# Editing a minibinder against a phage tail protein

The target is a tail protein from an uncultured Caudovirales phage, possibly a single domain of it.

Target sequence: MSAATFHVDLRAAFRTRLATLAGLPAIAYEGKVADPKVGTPWISESMRPISSTVMATGLGGTISHVTMATLTLHYPSGAGTLTLETMAGLLMEHFRPGTVLAYESAGAVVTKVERTGLIQEPDWINGTVIVTLIGHTVN

Starting binder sequence: SKEEYERRVLNMLEEMIKQLIAQYKKEDPEVDNNYLAAAVMSLIPMVFMKYKIKSKKAAREIGKRAIKIDPNLKDYIENFVEQYVPMLN

Co-folded model of the target and the binder:
């Protein structure tokens, strides 16, 4: 498995896992134009490679890849925080440490899930769930 | 044979797991078991998909071997096997 296909397939693996959780607001995927309507909750999704480290394992070596995926929840201002915090909790449980992600050439496991504090904007209250992933490729 | 091929892949993967654990502990002797287990467990689907191993028995077997290599990872590896076995076939 090469690094060239790993990142494409890791993104697919993350989205595949995400799709198994019912009841999500509409998701604006990274790189797509978002058209949110004030008053309607939505989620923005992004994925960021953090590091790729050569491991000195036998059989030609292995590369360790750490990746962060973020899900930012955007909920209407003025209705309190309960619905946002409930959704954040469901996402954190869905991606709890030890969760397995797999798609085609990418296998990965969640190492950490964490949540930011809330940010108040005029029309939105926002919070972010951060999912840290580790996967390996063979050189 | 198919059984012989699968056995060779599992032997290779077992050796990869041993070396990966040793390397992580060499670089950080205080590495958290949850992080170490996640790294080990991410190897298993990668190798299974690369070498087209779909056997639930093979997944259970490599889990047993990984636990024998580092018994401190037992609970993490058992949870991984419970998640991964249904993904096969």
């Amino acid at each position: 498995m090469s690094a060239a296909t790993f990142h494409v397939d890791l993104r697919a693996a993350f989205r595949t896992r995400l799709a198994t959780l019912a009841g999500l607001p509409a998701i604006a995927y990274e790189g797509k134009v978002a058209d949110p309507k004030v008053g309607t909750p939505w989620i923005s999704e992004s994925m960021r490679p953090i590091s790729s480290t050569v491991m000195a394992t036998g059989l030609g070596g292995t590369i360790s890849h750490v990746t962060m995926a973020t899900l930012t929840l955007h909920y209407p201002s003025g209705a309190g925080t309960l619905t946002l915090e409930t959704m954040a909790g469901l996402l954190m449980e869905h991606f709890r440490p030890g969760t397995v992600l797999a798609y085609e050439s990418a296998g990965a496991v969640v190492t950490k899930v964490e949540r930011t504090g809330l940010i108040q904007e005029p029309d939105w209250i926002n919070g972010t769930v951060i999912v840290t992933l580790i996967g390996h490729t063979v050189n | 044979s198919k059984e012989e091929y699968e056995r060779r892949v599992l032997n290779m993967l077992e050796e990869m797991i041993k070396q990966l654990i040793a390397q992580y502990k060499k670089e950080d002797p205080e590495v958290d078991n949850n992080y170490l287990a996640a790294a080990v467990m991410s190897l298993i689907p990668m190798v299974f998909m690369k070498y087209k191993i779909k056997s639930k028995k093979a997944a259970r077997e490599i889990g047993k071997r990984a636990i024998k290599i580092d018994p401190n990872l037992k609970d993490y590896i058992e949870n991984f096997v419970e998640q991964y076995v249904p993904m096969l076939n």

All structures and binding effects here are computed estimates, and none has been tested in an experiment.

1. S42->T, in the binder's second helix, ranks far worse than the starting design. The original serine rests against the target's A108 and forms a hydrogen bond with its H136. With threonine there, the model cannot place the binder with any confidence. Threonine keeps the hydroxyl but adds a methyl branch close to the backbone, so the likely problem is a spot too tight for even one extra carbon. The starting design remains the incumbent.

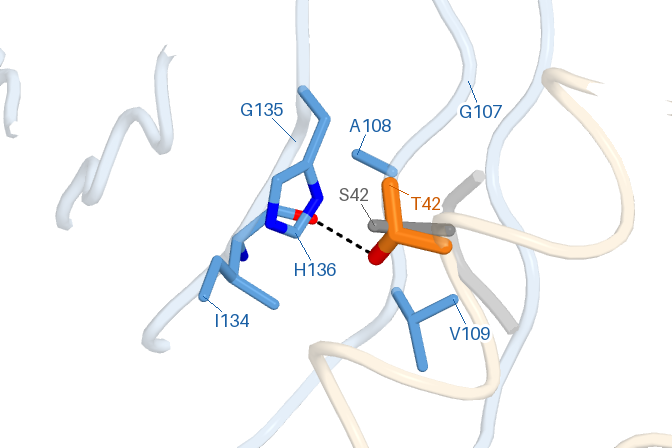
S42->T, with the old side chain in gray, the new one in orange, and target residues including A108 and H136 in blue. Throughout, dashed lines are the polar contacts of just the one model drawn; the text follows the consensus of the predictions, so the two can differ.

2. Y35->E leaves predicted binding essentially unchanged. The tyrosine, also in helix 2, lies against T111 and I134 on the target's strands, whereas glutamate finds no lasting partner. Meanwhile, in helix 1, binder M16 reaches target G58, and binder Q23 gains hydrogen bonds to the backbone of target V54 and A56. Either these gains offset the loss or the ring contributes little to begin with. The incumbent keeps its tyrosine.

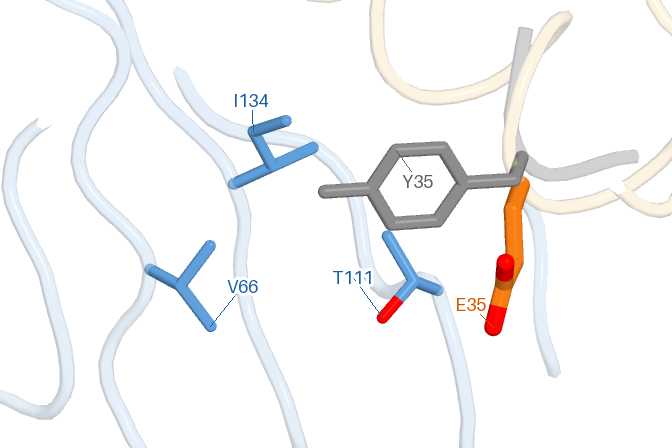
Y35->E beside target residues V66, T111 and I134.

3. Y24->S is predicted to be very harmful, and is dropped. This tyrosine in helix 1 does two jobs: its ring packs against target M55, and it makes hydrogen bonds to target S64 and H136. The serine variant yields no reliable arrangement of the complex. Serine has a hydroxyl too, but presumably holds it far short of those partners, and it has no ring to cover the methionine.

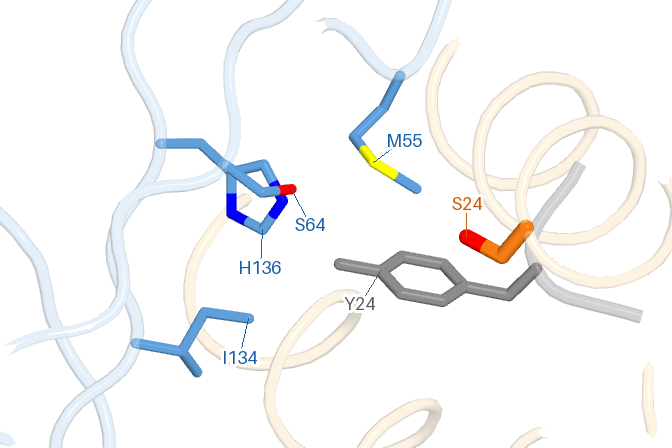
Y24->S with the target's M55, S64, I134 and H136.

4. With A38->K, the design is greatly inferior by the score. Alanine's methyl group sits against target V109 and T111, and once it is replaced the binder no longer settles into a dependable position. Helix 2 probably runs too close to the target's strands here to admit a long side chain, and burying a charge beside a valine would add to the cost. Alanine stays.

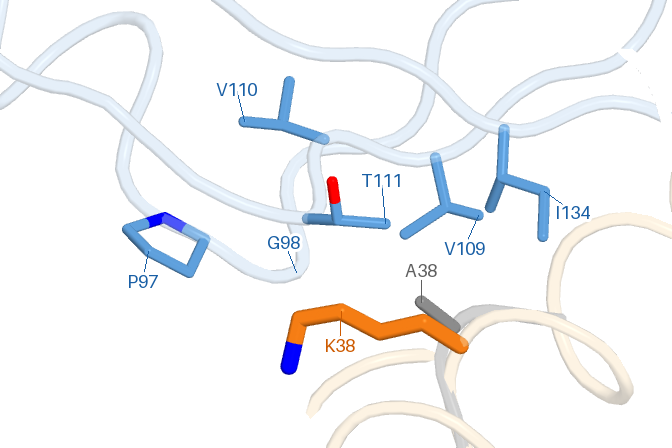
A38->K among target residues including V109, T111 and I134.

5. F80->M greatly improves predicted binding. From helix 4, phenylalanine packs against target V100, while methionine reaches G98 and V109 as well. Neighbouring binder residues also gain contacts, M41 with target V100 and P45 with target A102, although binder L20 loses target M55 and binder M49 loses target A106. A flexible, unbranched hydrophobic chain plausibly follows the surface around the two valines better than a rigid ring can. This variant becomes the incumbent.

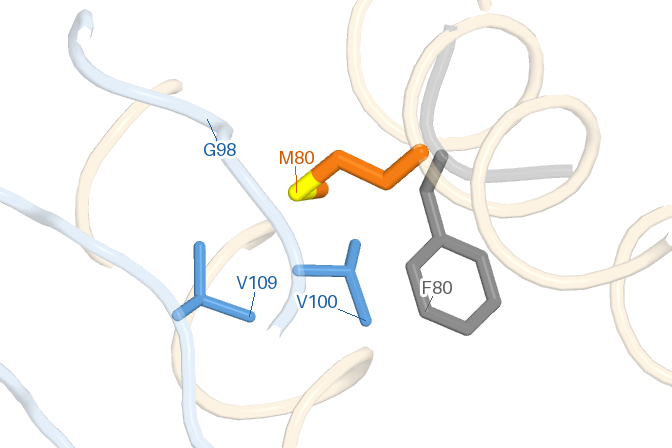
F80->M next to G98, V100 and V109 of the target.

6. Under Y84->N, the modelled interaction gets much weaker. The tyrosine, one turn further along helix 4, only grazes target V100 and A102. Asparagine appears busier, forming hydrogen bonds to the backbone of target G98 and V100 and packing against T99 and V100. However, binder M41 loses both target V100 and V109, and binder M80 loses V100. The helix may be shifting to make these polar contacts at the expense of more valuable hydrophobic ones. The edit is discarded.

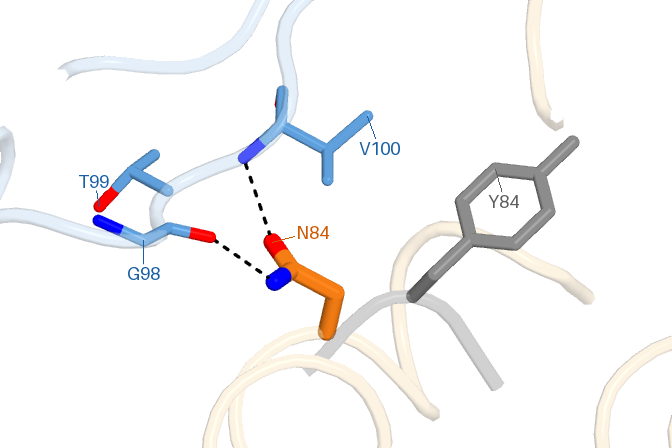
Y84->N with target G98, T99 and V100, the old binder laid onto the new pose.

7. N34->L ranks better than the incumbent. The asparagine in helix 2 has no consistent contact with the target, and leucine brushes its P97, G98 and T111. Further along, binder S42 gains a hydrogen bond to the backbone of target H136, binder M46 meets target T137, and binder Y84 meets target A102, while binder M49 and M80 give up some packing. Leucine's own contacts are light, so part of the benefit may come from its greater preference for a helix, which could help seat its neighbours. The incumbent now carries F80->M + N34->L.

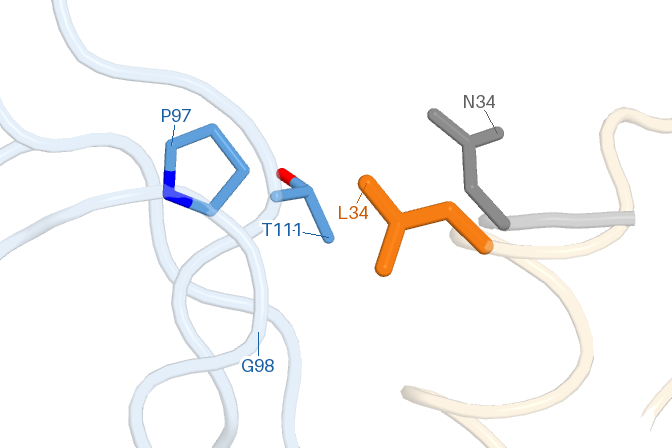
N34->L near the target's P97, G98 and T111.

8. Predicted binding is reduced by M46->K. This methionine in helix 2 packs against target M1, T137 and V138. Lysine keeps T137 but lets go of the other two, turning instead to target S105 and forming a hydrogen bond with its backbone. The two side chains have similar reach, which suggests that the charged tip is the trouble: an exposed hydrogen bond is often poor payment for lost hydrophobic contact. A few gains elsewhere do not make up the difference, and methionine is retained.

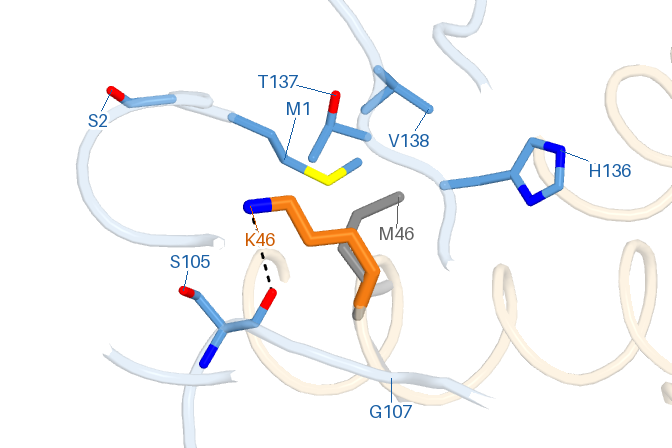
M46->K with target residues including M1, S105, T137 and V138.

9. A38->L is far inferior by the score. In the incumbent, the alanine touches target V109, and leucine adds T111. But one turn away, binder S42 loses both its packing on target G135 and its hydrogen bond to the H136 backbone, and binder P45 loses target A102. Since charged lysine and hydrophobic leucine both fare badly here, size is the likeliest common cause, with the larger side chain propping helix 2 away from the target. The incumbent is unchanged.

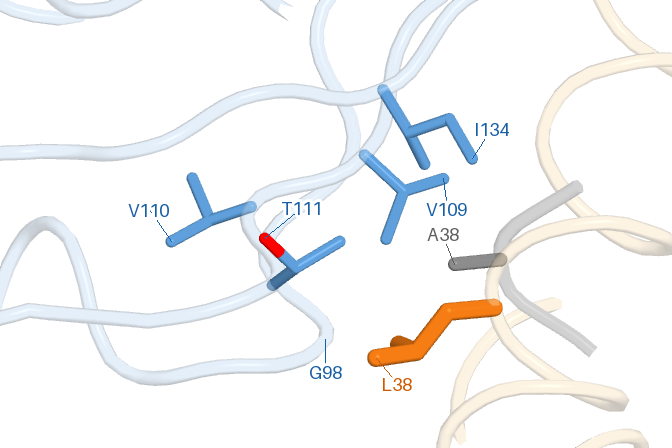
A38->L against target residues including V109, T111 and I134.

10. The variant with A39->I ranks worse. Alanine makes only glancing contact with target I134 and H136, and isoleucine packs properly against both. That looks like a filled gap, yet binder Y24 stops packing on H136, and binder S42 loses its hydrogen bond to the backbone of that same histidine. The added bulk seems to crowd out contacts that matter more than its own, and the edit is not kept.

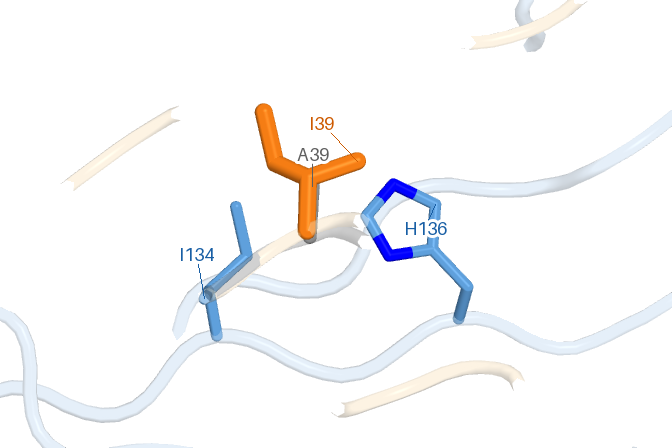
A39->I facing I134 and H136 of the target.

11. L20->F is predicted to be harmful. The leucine in helix 1 packs against target H136, and phenylalanine holds that contact while extending to target T62. Once more the cost appears at binder S42, which loses target G135 and the hydrogen bond to the H136 backbone. Side chains from two binder helices converge on this histidine, so enlarging one probably displaces the others. Leucine stays in the incumbent.

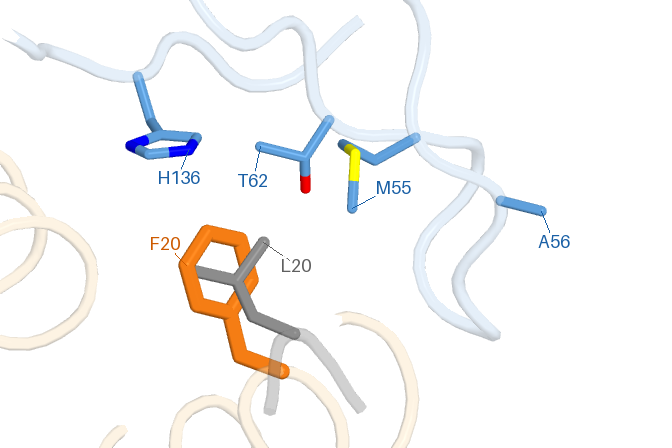
L20->F with target M55, A56, T62 and H136.

12. M41->F makes no real difference to predicted binding. Methionine and phenylalanine both pack against target V100 and V109. Elsewhere, binder A39 gains a backbone hydrogen bond to target H136 and binder M87 contacts target V100, while binder Y84 loses target A102. Unlike its small neighbours in helix 2, this position apparently has room for either shape of large hydrophobic side chain. With nothing gained overall, the incumbent keeps methionine.

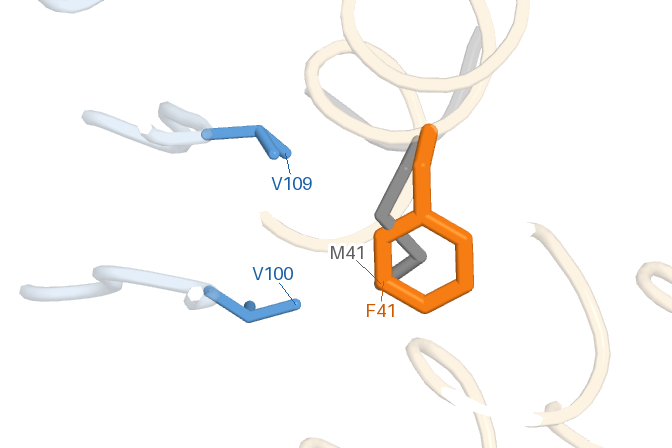
M41->F beside the target's V100 and V109.

13. Y24->W makes the modelled interaction much weaker. Tryptophan still covers target M55, but it loses tyrosine's hydrogen bonds to target S64 and H136, along with the packing on H136. Binder S42 also loses its bond to the H136 backbone. Taken with the serine variant, this suggests that neither a hydroxyl nor an aromatic ring is enough alone. The site appears to need a ring of the right size with a hydroxyl at its tip, so tyrosine remains.

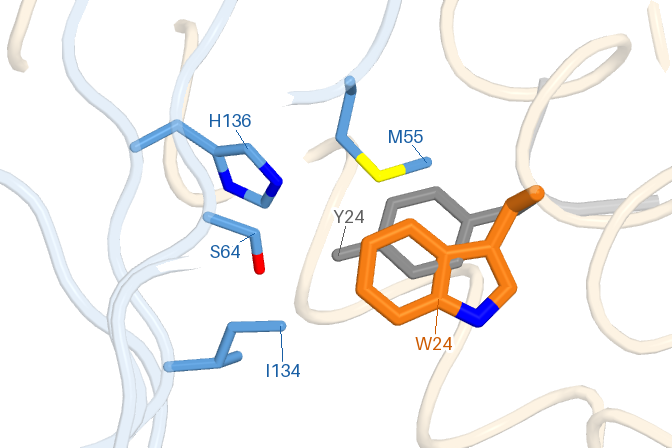
Y24->W alongside target M55, S64, I134 and H136.

14. Q83->Y ranks far below the incumbent. The glutamine in helix 4 forms hydrogen bonds to the backbone of target G98 and V100 while packing against T99 and V100. Tyrosine keeps the packing and reaches target R17, which it both touches and hydrogen-bonds, but the two backbone bonds are gone. In helix 1, binder Q19 also loses its bond to the backbone of target G58. Glutamine's amide can both donate and accept, which suits exposed strand backbone, and a bond to a flexible arginine is probably a poor substitute. Glutamine is kept.

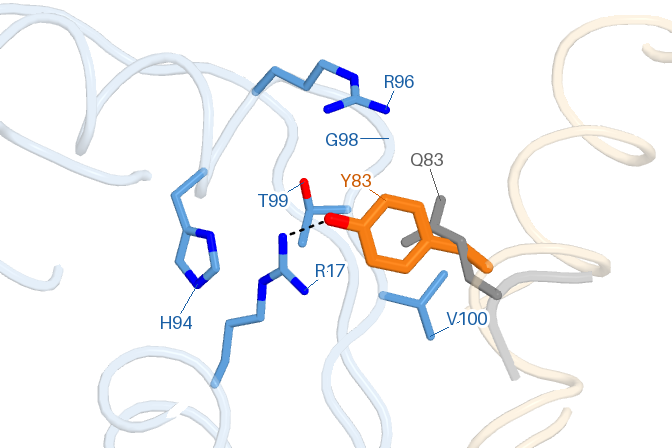
Q83->Y with target residues including R17, G98, T99 and V100.

15. A39->L sharply reduces predicted binding. Like isoleucine, leucine turns alanine's light touch on target I134 and H136 into full packing. This time binder Y24 loses its hydrogen bonds to both target S64 and H136, and binder L20 loses contact with H136. Both larger residues therefore seem to intrude on the cluster around the histidine, and leucine may cost more because it breaks the tyrosine's hydrogen bonds. The incumbent retains alanine.

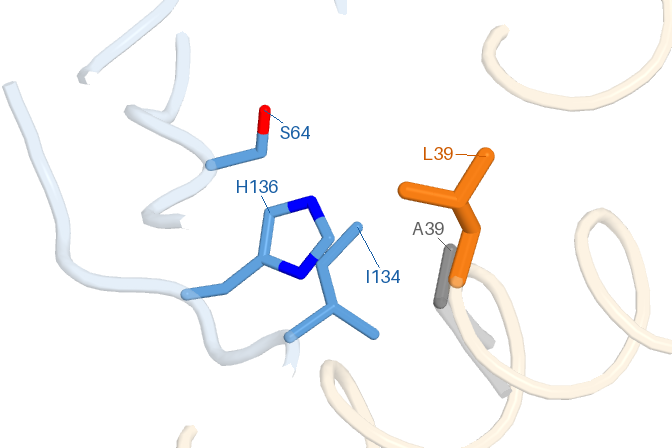
A39->L near S64, I134 and H136 on the target.

16. P45->M is predicted to be helpful. The proline in helix 2 packs against target A102 and G107, whereas methionine keeps G107 and exchanges A102 for V100 and A108. Binder L34 now packs on target P97, binder M16 reaches target G58, and binder Q23 bonds to the backbone of target A56. The gain comes even though binder Y24 loses its contacts with target H136 and binder M41 loses target V100. Methionine plausibly fills more of this nonpolar surface, and it also restores a backbone NH that proline cannot offer the helix. This variant becomes the incumbent.

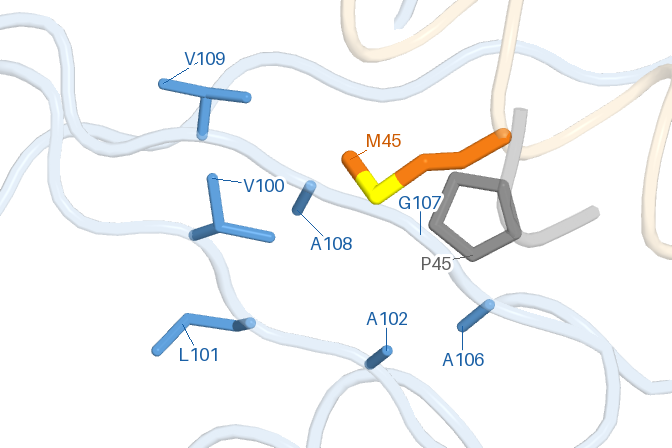
P45->M among target residues including V100, A102, G107 and A108.

The best design overall carries N34->L + P45->M + F80->M. It ranks far better than the starting design, and its interface is predicted with confidence.

Final binder sequence: SKEEYERRVLNMLEEMIKQLIAQYKKEDPEVDNLYLAAAVMSLIMMVFMKYKIKSKKAAREIGKRAIKIDPNLKDYIENMVEQYVPMLN

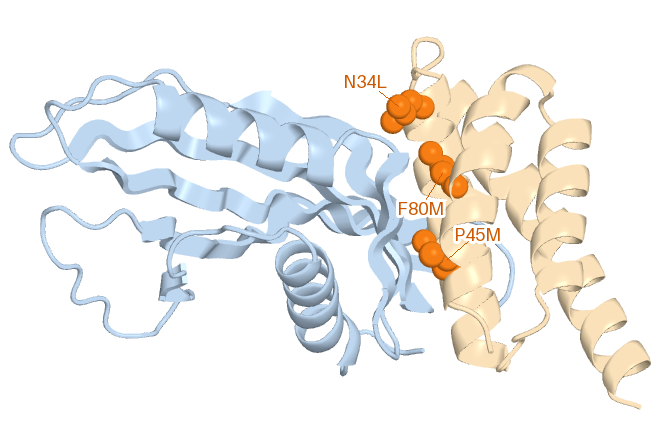
The final complex, with the target in pale blue, the binder in pale orange, and the side chains changed by N34->L + P45->M + F80->M as orange spheres.

So what does this target want? The predictions favor hydrophobic cover over its strand surface around V100 and V109, with flexible methionines at binder positions 45 and 80, and either methionine or phenylalanine at 41. They also favor leucine at binder 34, beside target P97 and T111, methionine over lysine at 46, beside target V138, and tyrosine over asparagine at 84. Binder Y35 touches the target but appears dispensable.

The favored polar contacts are specific. Binder Y24 covers target M55 and bonds to S64, binder S42 bonds to target H136, and binder Q83 pairs with the backbone of target G98 and V100. Every replacement tried at these three positions is predicted to be very harmful.

Where helix 2 runs closest to the target, the predictions favor staying small, with alanine at binder 38 and 39 and serine at 42, and they prefer leucine to phenylalanine at nearby position 20. The main thing to avoid is extra bulk near target H136 or at binder position 38: in these models, a side chain that gains contacts there tends to cost its neighbours more valuable ones.